Designing a minibinder against a Chloroflexota ribonuclease P protein

The target is the protein component of ribonuclease P, the enzyme that matures the 5′ ends of tRNAs, here from Chloroflexota. Its binding site is a hydrophobic patch of strand and helix surface bordered by positively charged side chains. Nothing here is measured; every structure and outcome is a computed prediction.

Target sequence: MKRRFRLTRSTDFQRVRRIGKSYAHPFVVLIAAQNQLQQVRVGVVAGRAVGMAVQRNRAKRRLRACLDPLLPCLSPGWDMIFLARKPMDQAGFAEICDVVHLLLRRAGMLHDRT

Starting design, 68 residues: MTREEKEVLAFEIIAQSDPDVGKEAVENAVLSLLEKYPDASKEEAREIAKEVYEEFVDMGIEFEKENQ

Backbone model:
């Protein structure tokens, strides 16, 4: 994922977690909050509930792979956190991408879905 | 009400919390779950709130590891 799309600062992460709206699915949670920039910034995380380091790294890679082609289509001015959840481990890649797309549509973050 | 729907509310409540006051965050989520979902038992509400809180704590820890 390109550096300019990354949410990297702890204060920004805590702000999104504090004021953001959550959109949940068994596989993935999206938390989204407006920023004061004309930028899209995305964080991807997986905690210990997902499993060991191997499972967590795999979960993050699969989420980032789903997100990479969508980054240009996301609404400018929004910070987003994607949290991988344990049941995602058993989902196919296409299923994960469908969920990511669904959550982004629910949050109003997509401009166009072609 | 499904467990997923209860988890969504718990995520929302705990997401508004200061991570340093985790016991208060969990209790606020329990109260909100019981208020909004009358079919939830107190035991189920505590389990959901604790699990969601632990996921939010881990989320912050993992974020800081990657971004220092």
């Amino acid at each position: 994922m390109k550096r300019r799309f990354r949410l990297t600062r702890s204060t920004d992460f805590q702000r999104v977690r504090r004021i953001g709206k959550s959109y949940a699915h068994p596989f993935v949670v999206l938390i989204a909050a407006q920023n004061q920039l004309q930028q899209v910034r995305v964080g991807v995380v997986a905690g210990r509930a997902v499993g060991m380091a191997v499972q967590r790294n795999r979960a993050k890679r699969r989420l980032r792979a789903c997100l990479d082609p969508l980054l240009p289509c996301l609404s400018p001015g929004w910070d987003m956190i994607f949290l991988a959840r344990k049941p995602m481990d058993q989902a196919g890649f296409a299923e994960i991408c469908d969920v990511v797309h669904l959550l982004l549509r629910r949050a109003g973050m997509l401009h166009d879905r072609t | 009400m499904t467990r997923e729907e209860k988890e969504v509310l718990a995520f929302e409540i705990i997401a508004q919390s200061d991570p340093d006051v985790g016991k208060e965050a969990v209790e606020n989520a329990v109260l909100s779950l019981l208020e909004k979902y009358p079919d939830a038992s107190k035991e189920e509400a505590r389990e959901i709130a604790k699990e969601v809180y632990e996921e939010f704590v881990d989320m912050g820890i993992e974020f800081e590891k990657e971004n220092q």

The starting binder engages mainly through helix 3. Its M59 rests against target F13, R17, I31 and L83, and its F63 against target L7, T8, R9, F13 and V45. Around them, binder E55, D58, E62 and E66 form salt bridges with target R85, R48, R56 and K60, respectively. Binder helix 1 contributes E7, V8 and F11. All swaps below are in the binder.

The first candidate combines A15Y and F63M, and its predicted binding trails that of the starting design. A15, in helix 1, only grazes target R17, R18 and S22, while F63 lies against the patch around target F13. The variant has no reliable placement on the target. Crowding by tyrosine or loss of the phenyl ring could be responsible, but the swaps cannot be separated.

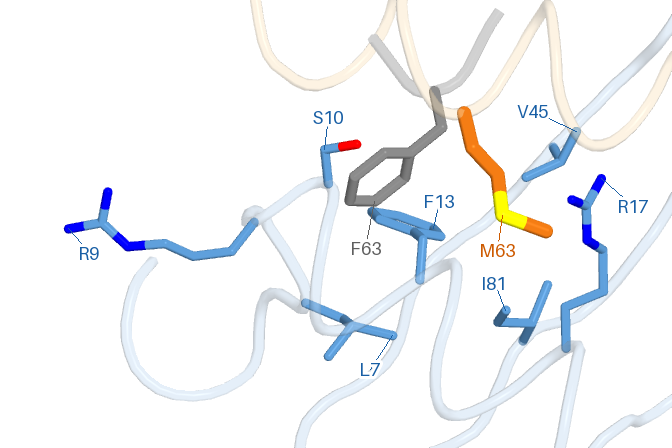
F63M near target L7, R9, F13 and V45, with the old side chain gray, the new one orange and target residues blue. These views use one predicted model apiece and draw its polar contacts as dashes; some don't hold up in repeat predictions, and the text doesn't count them.

Consider D20E with I61R, a pair that improves predicted binding. Loop position 20 makes no lasting target contact with either side chain. In helix 3, an uninvolved isoleucine becomes an arginine close to target R48, where like charges would normally repel, so local contacts don't explain the gain. Elsewhere, new hydrogen bonds may help, joining binder E12 to the backbone of target A24 and the binder's V57 backbone to target R17. Both swaps carry forward.

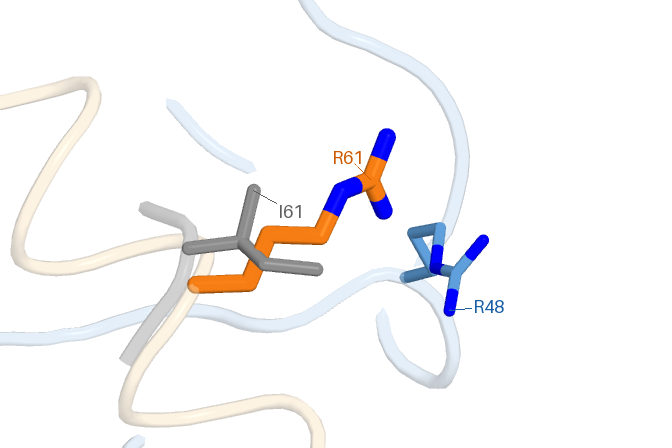
I61R beside target R48.

For E4K with R61K, predicted affinity is lower than for the best design so far. In helix 1, E4 touches target P26 and P87, whereas lysine keeps only P26. K61 avoids the close approach to target R48, but the binder's V57 hydrogen bond disappears. Relieving an apparent charge conflict is not enough to make this pair pay off.

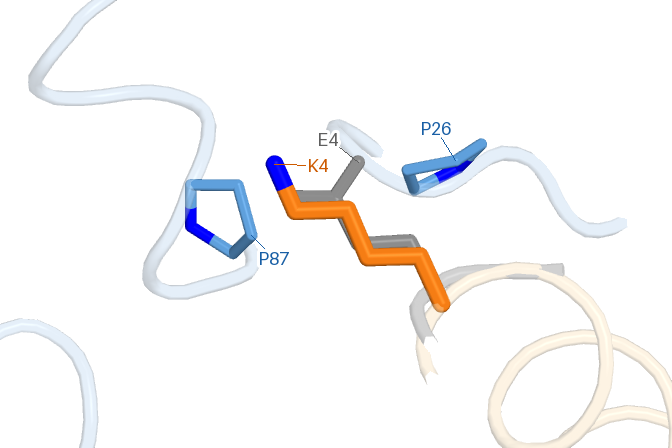
E4K with target P26 and P87.

When K36Y and R61I are modeled together, the complex is destabilized. K36, in helix 2, has no regular target partner, and R61I restores the original residue near target R48. No dependable binding arrangement emerges, leaving no new contacts to interpret.

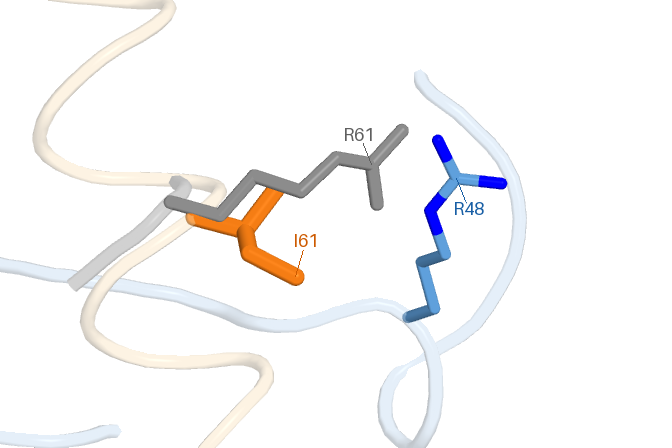
R61I beside target R48.

With K36Y alone, predicted binding falls behind that of the best design so far. Neither lysine nor tyrosine holds a target contact, so the interface offers no explanation. This candidate does retain a defined placement, which suggests that R61I contributes to losing it in the previous pair.

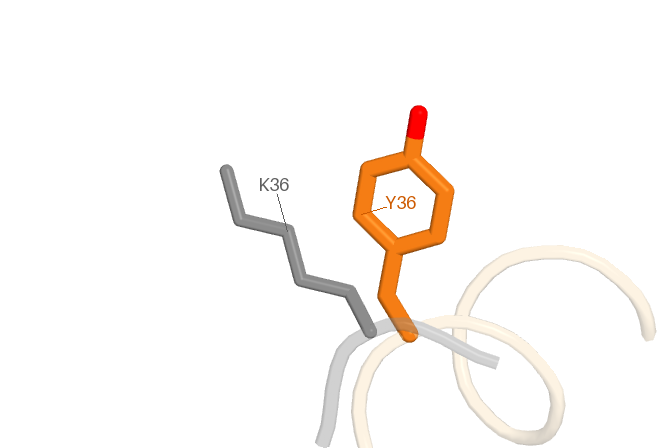
K36Y, with no target residue close enough to draw.

Take E12N with R61K, which is expected to worsen binding. E12, in helix 1, lies against target A24 and hydrogen bonds to its backbone; the shorter asparagine bonds to target S22 instead. Binder V8 also loses target H25 and P26, and K61 again has no stable partner. Helix 1 may be seated less well, although R61K could share the blame.

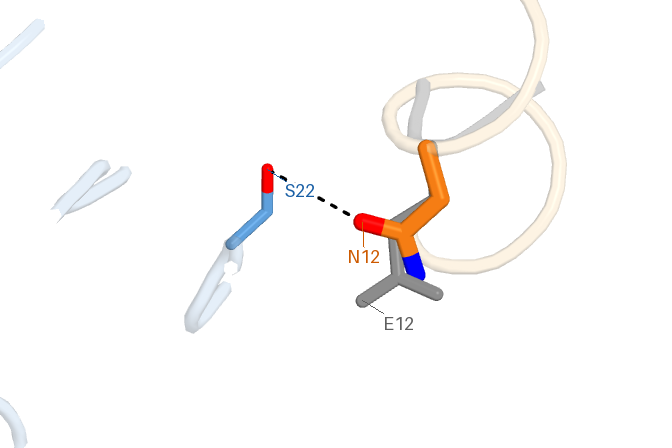
E12N near target S22, with the old binder laid onto the new pose.

The I48L candidate has lower predicted affinity than the best design so far. This helix 3 position engages the target in neither form, yet the binder's E12 and F56 lose their hydrogen bonds to target A24 and R17, despite some new contacts elsewhere. Moving a side-chain branch may alter the binder's own packing enough to disturb its binding face.

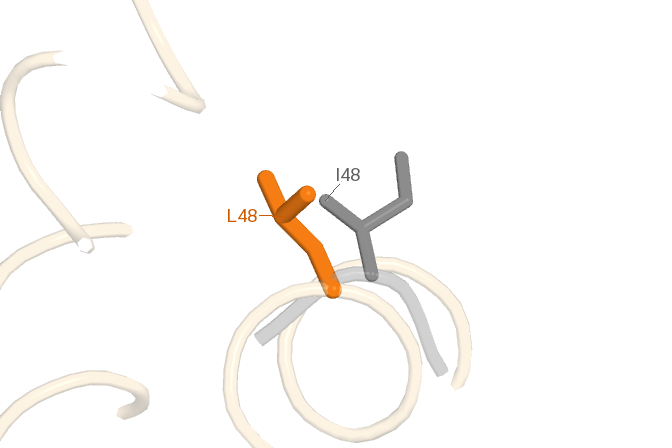
I48L, with no target residue within drawing range.

Modeling E27I with D58E gives a less stable complex. Position 27, in helix 2, stays out of the interface. D58, in helix 3, both pairs with the charge of target R48 and hydrogen bonds to its backbone. Glutamate keeps the salt bridge but loses that hydrogen bond, plausibly because it is one carbon too long. Conserving charge need not conserve geometry, though E27I may also matter.

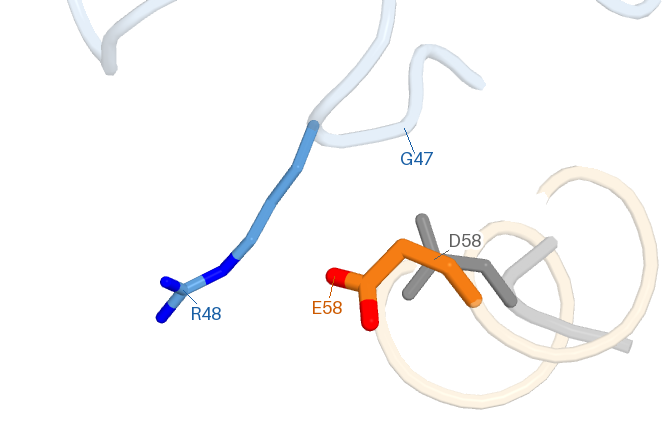
D58E with target G47 and R48.

Binding by the E55I and E64L variant is predicted to lag behind the best design so far. Both swaps remove acids from helix 3. I55 still touches target L83 but gives up target A49 and the R85 salt bridge. L64 merely brushes target S10, to which E64 hydrogen bonds. The likely cost is that hydrocarbon side chains cannot replace these polar interactions.

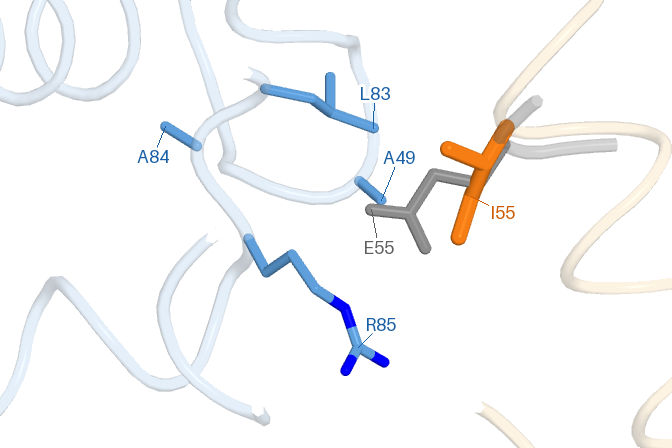
E55I among target A49, L83, A84 and R85.

Now consider D58I with E64K, which makes predicted binding far worse. The binder finds no convincing position on the target. Isoleucine cannot reproduce the salt bridge or hydrogen bond from D58 to target R48, and lysine replaces the partner of target S10 with a positive charge facing an already basic protein. Either change could hurt.

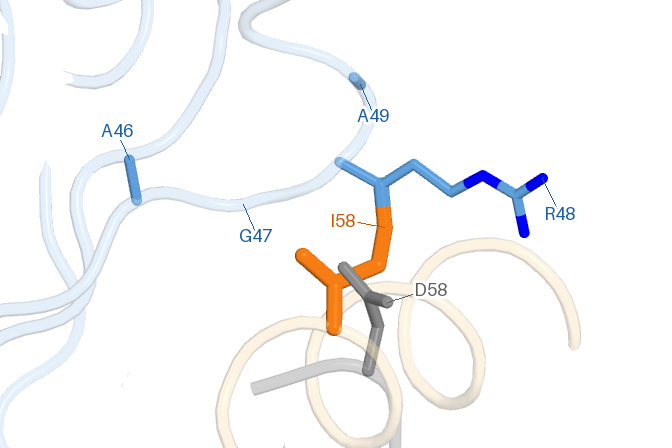
D58I alongside target A46, G47, R48 and A49.

For A15Y with M59F, computed affinity is lower than for the best design so far. Y15 makes fuller contact than alanine, reaching target R17, S22 and I31. F59 keeps target L83 but leaves F13, R17 and I31 for the target's V45, A46 and G47, and binder F56 loses its hydrogen bond to target R17. A rigid ring may be unable to follow methionine's flexible path, or the enlarged side chains may compete for space.

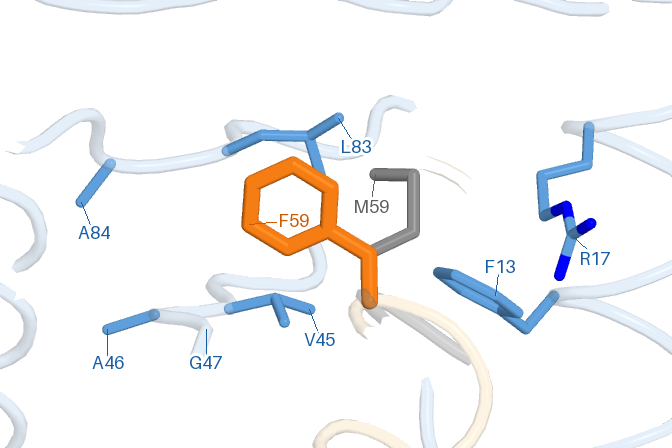
M59F surrounded by target F13, R17, V45, A46, G47 and L83.

When A45K is modeled, the complex is greatly stabilized. Neither side chain at this helix 3 position makes a persistent target contact, but the binder shifts on the target. In helix 1, E4, E7 and V8 give up contacts with target P26, R85 and A24, respectively. In the following loop, E20 gains a backbone hydrogen bond to target R17 and a salt bridge to target R18, and V21 settles against R17. The gain belongs to this swap and probably comes through the new seating, though the contacts don't reveal why lysine causes it. A45K carries forward.

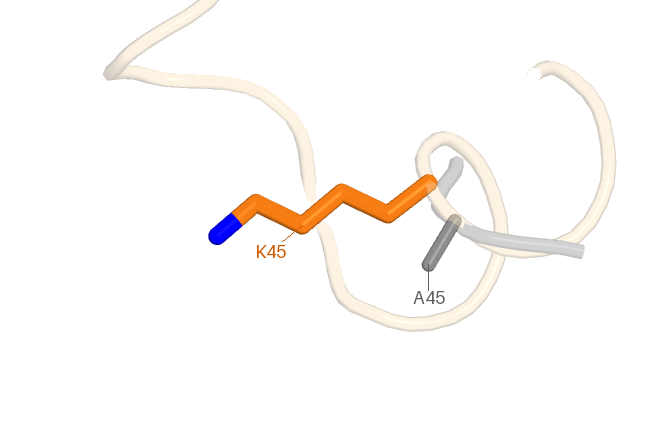
A45K, with the old binder laid onto the new pose and no target residue near enough to draw.

With V21I and E62Q, predicted binding resembles that of the best design so far. In the loop, isoleucine touches target R17 as valine does. In helix 3, Q62 stays against target G47 but loses the salt bridge to target R56, and binder E20 loses its links to target R17 and R18. Those interactions seem dispensable here, unless something offsets their loss. Neither swap is kept.

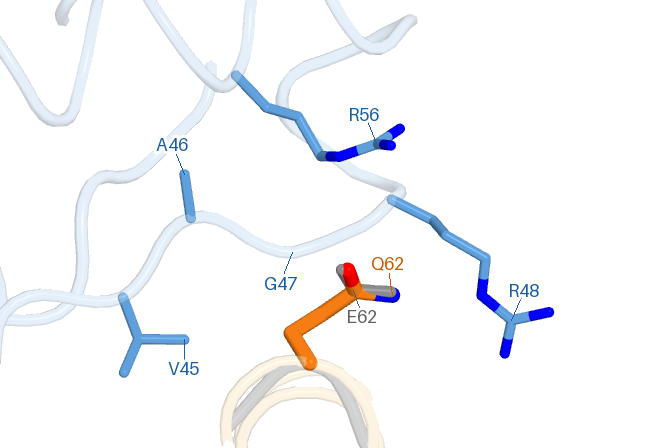
E62Q near target G47, R48 and R56.

Take G22P with F63G, a pair predicted to weaken binding sharply. In the loop, G22 shares a backbone hydrogen bond with target R17; proline, which has no amide hydrogen, simply leans on target R17 and R18. F63 covers target L7, T8, R9, S10 and F13, a surface glycine scarcely reaches. Both the missing bond and the vacated patch are plausible costs.

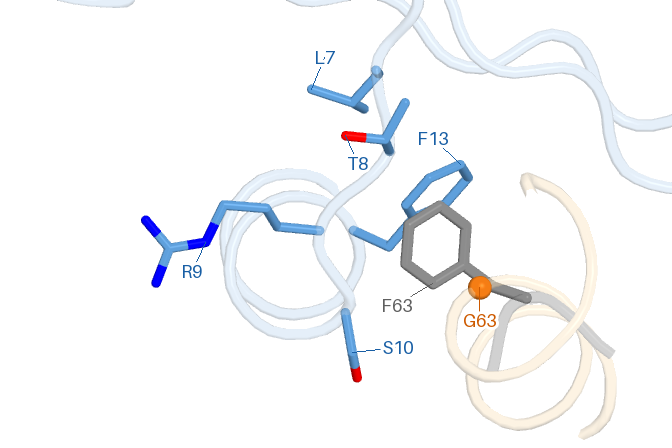
F63G with target L7, T8, R9, S10 and F13.

The candidate with P19Q and Y37H has lower predicted affinity than the best design so far. Both positions lie in loops. P19 skims target R18 and Y37 rests on target P26, while neither replacement holds a contact. Binder E20 also loses its salt bridge to target R18. Removing proline may loosen its loop, and the smaller, more polar histidine may cover P26 poorly.

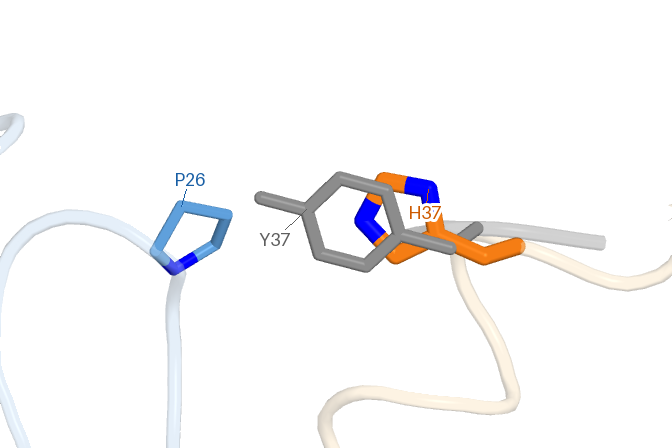
Y37H beside target P26.

When I13M and K36Y are modeled together, the complex is stabilized. Position 13, in helix 1, has no consistent target contact before or after. With the binder in its shifted position, K36 already touches target P26, and tyrosine extends that contact to target H25. Aromatic rings sit well against proline and histidine, which may explain why a swap that hurts when out of reach now belongs to an improvement. I13M could contribute too, and both are kept.

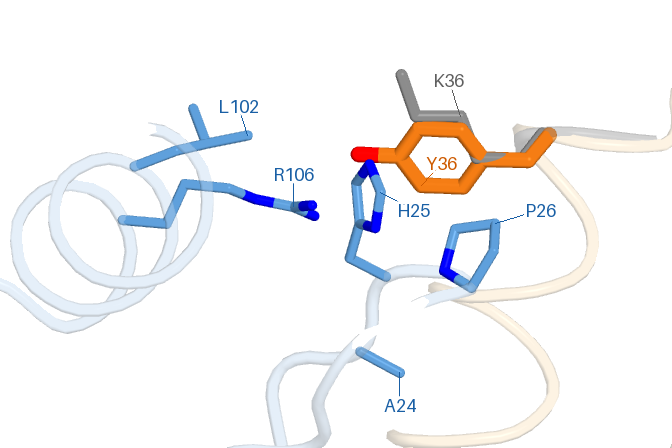
K36Y with target A24, H25, P26, L102 and R106.

This last candidate is the best overall. It carries I13M, D20E, K36Y, A45K and I61R, has a confidently modeled interface, and is predicted to bind far better than the start.

Final sequence: MTREEKEVLAFEMIAQSDPEVGKEAVENAVLSLLEYYPDASKEEKREIAKEVYEEFVDMGREFEKENQ

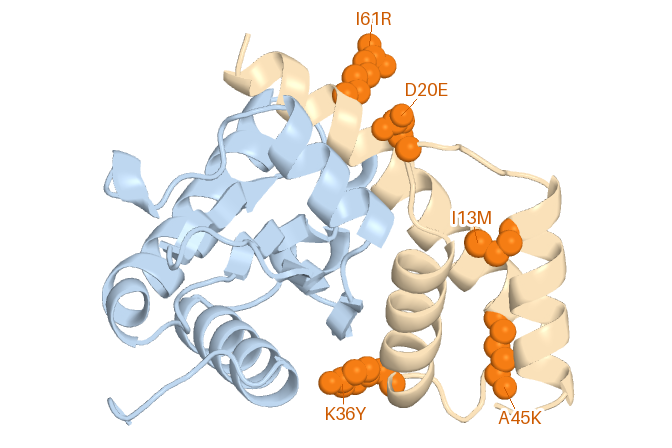
The final complex, with the target pale blue, the binder pale orange and side chains that differ from the start as orange spheres.

For this target, the predictions favor a hydrophobic center on binder helix 3: a flexible methionine at 59 against target F13, I31 and L83, and phenylalanines at 56, against target V29 and I31, and at 63, against the patch around target L7 and F13. Around that center they favor acids, with a short aspartate at 58 for target R48 and glutamates at 55 and 64 for target R85 and S10. The charge at binder 62 looks more negotiable.

They also favor a binder loop that hugs target R17, with glycine at 22 offering its backbone, and tyrosines at 36 and 37 against target P26, provided the binder sits so that they reach it. Binder K45 and R61 are worth keeping even though their own contacts don't show why. Since most swaps come in pairs, the cautions are tentative: avoid shrinking F63, putting a ring at 59 or proline at 22, lengthening D58, or trading the acids at 55, 58 and 64 for hydrophobic or positive side chains.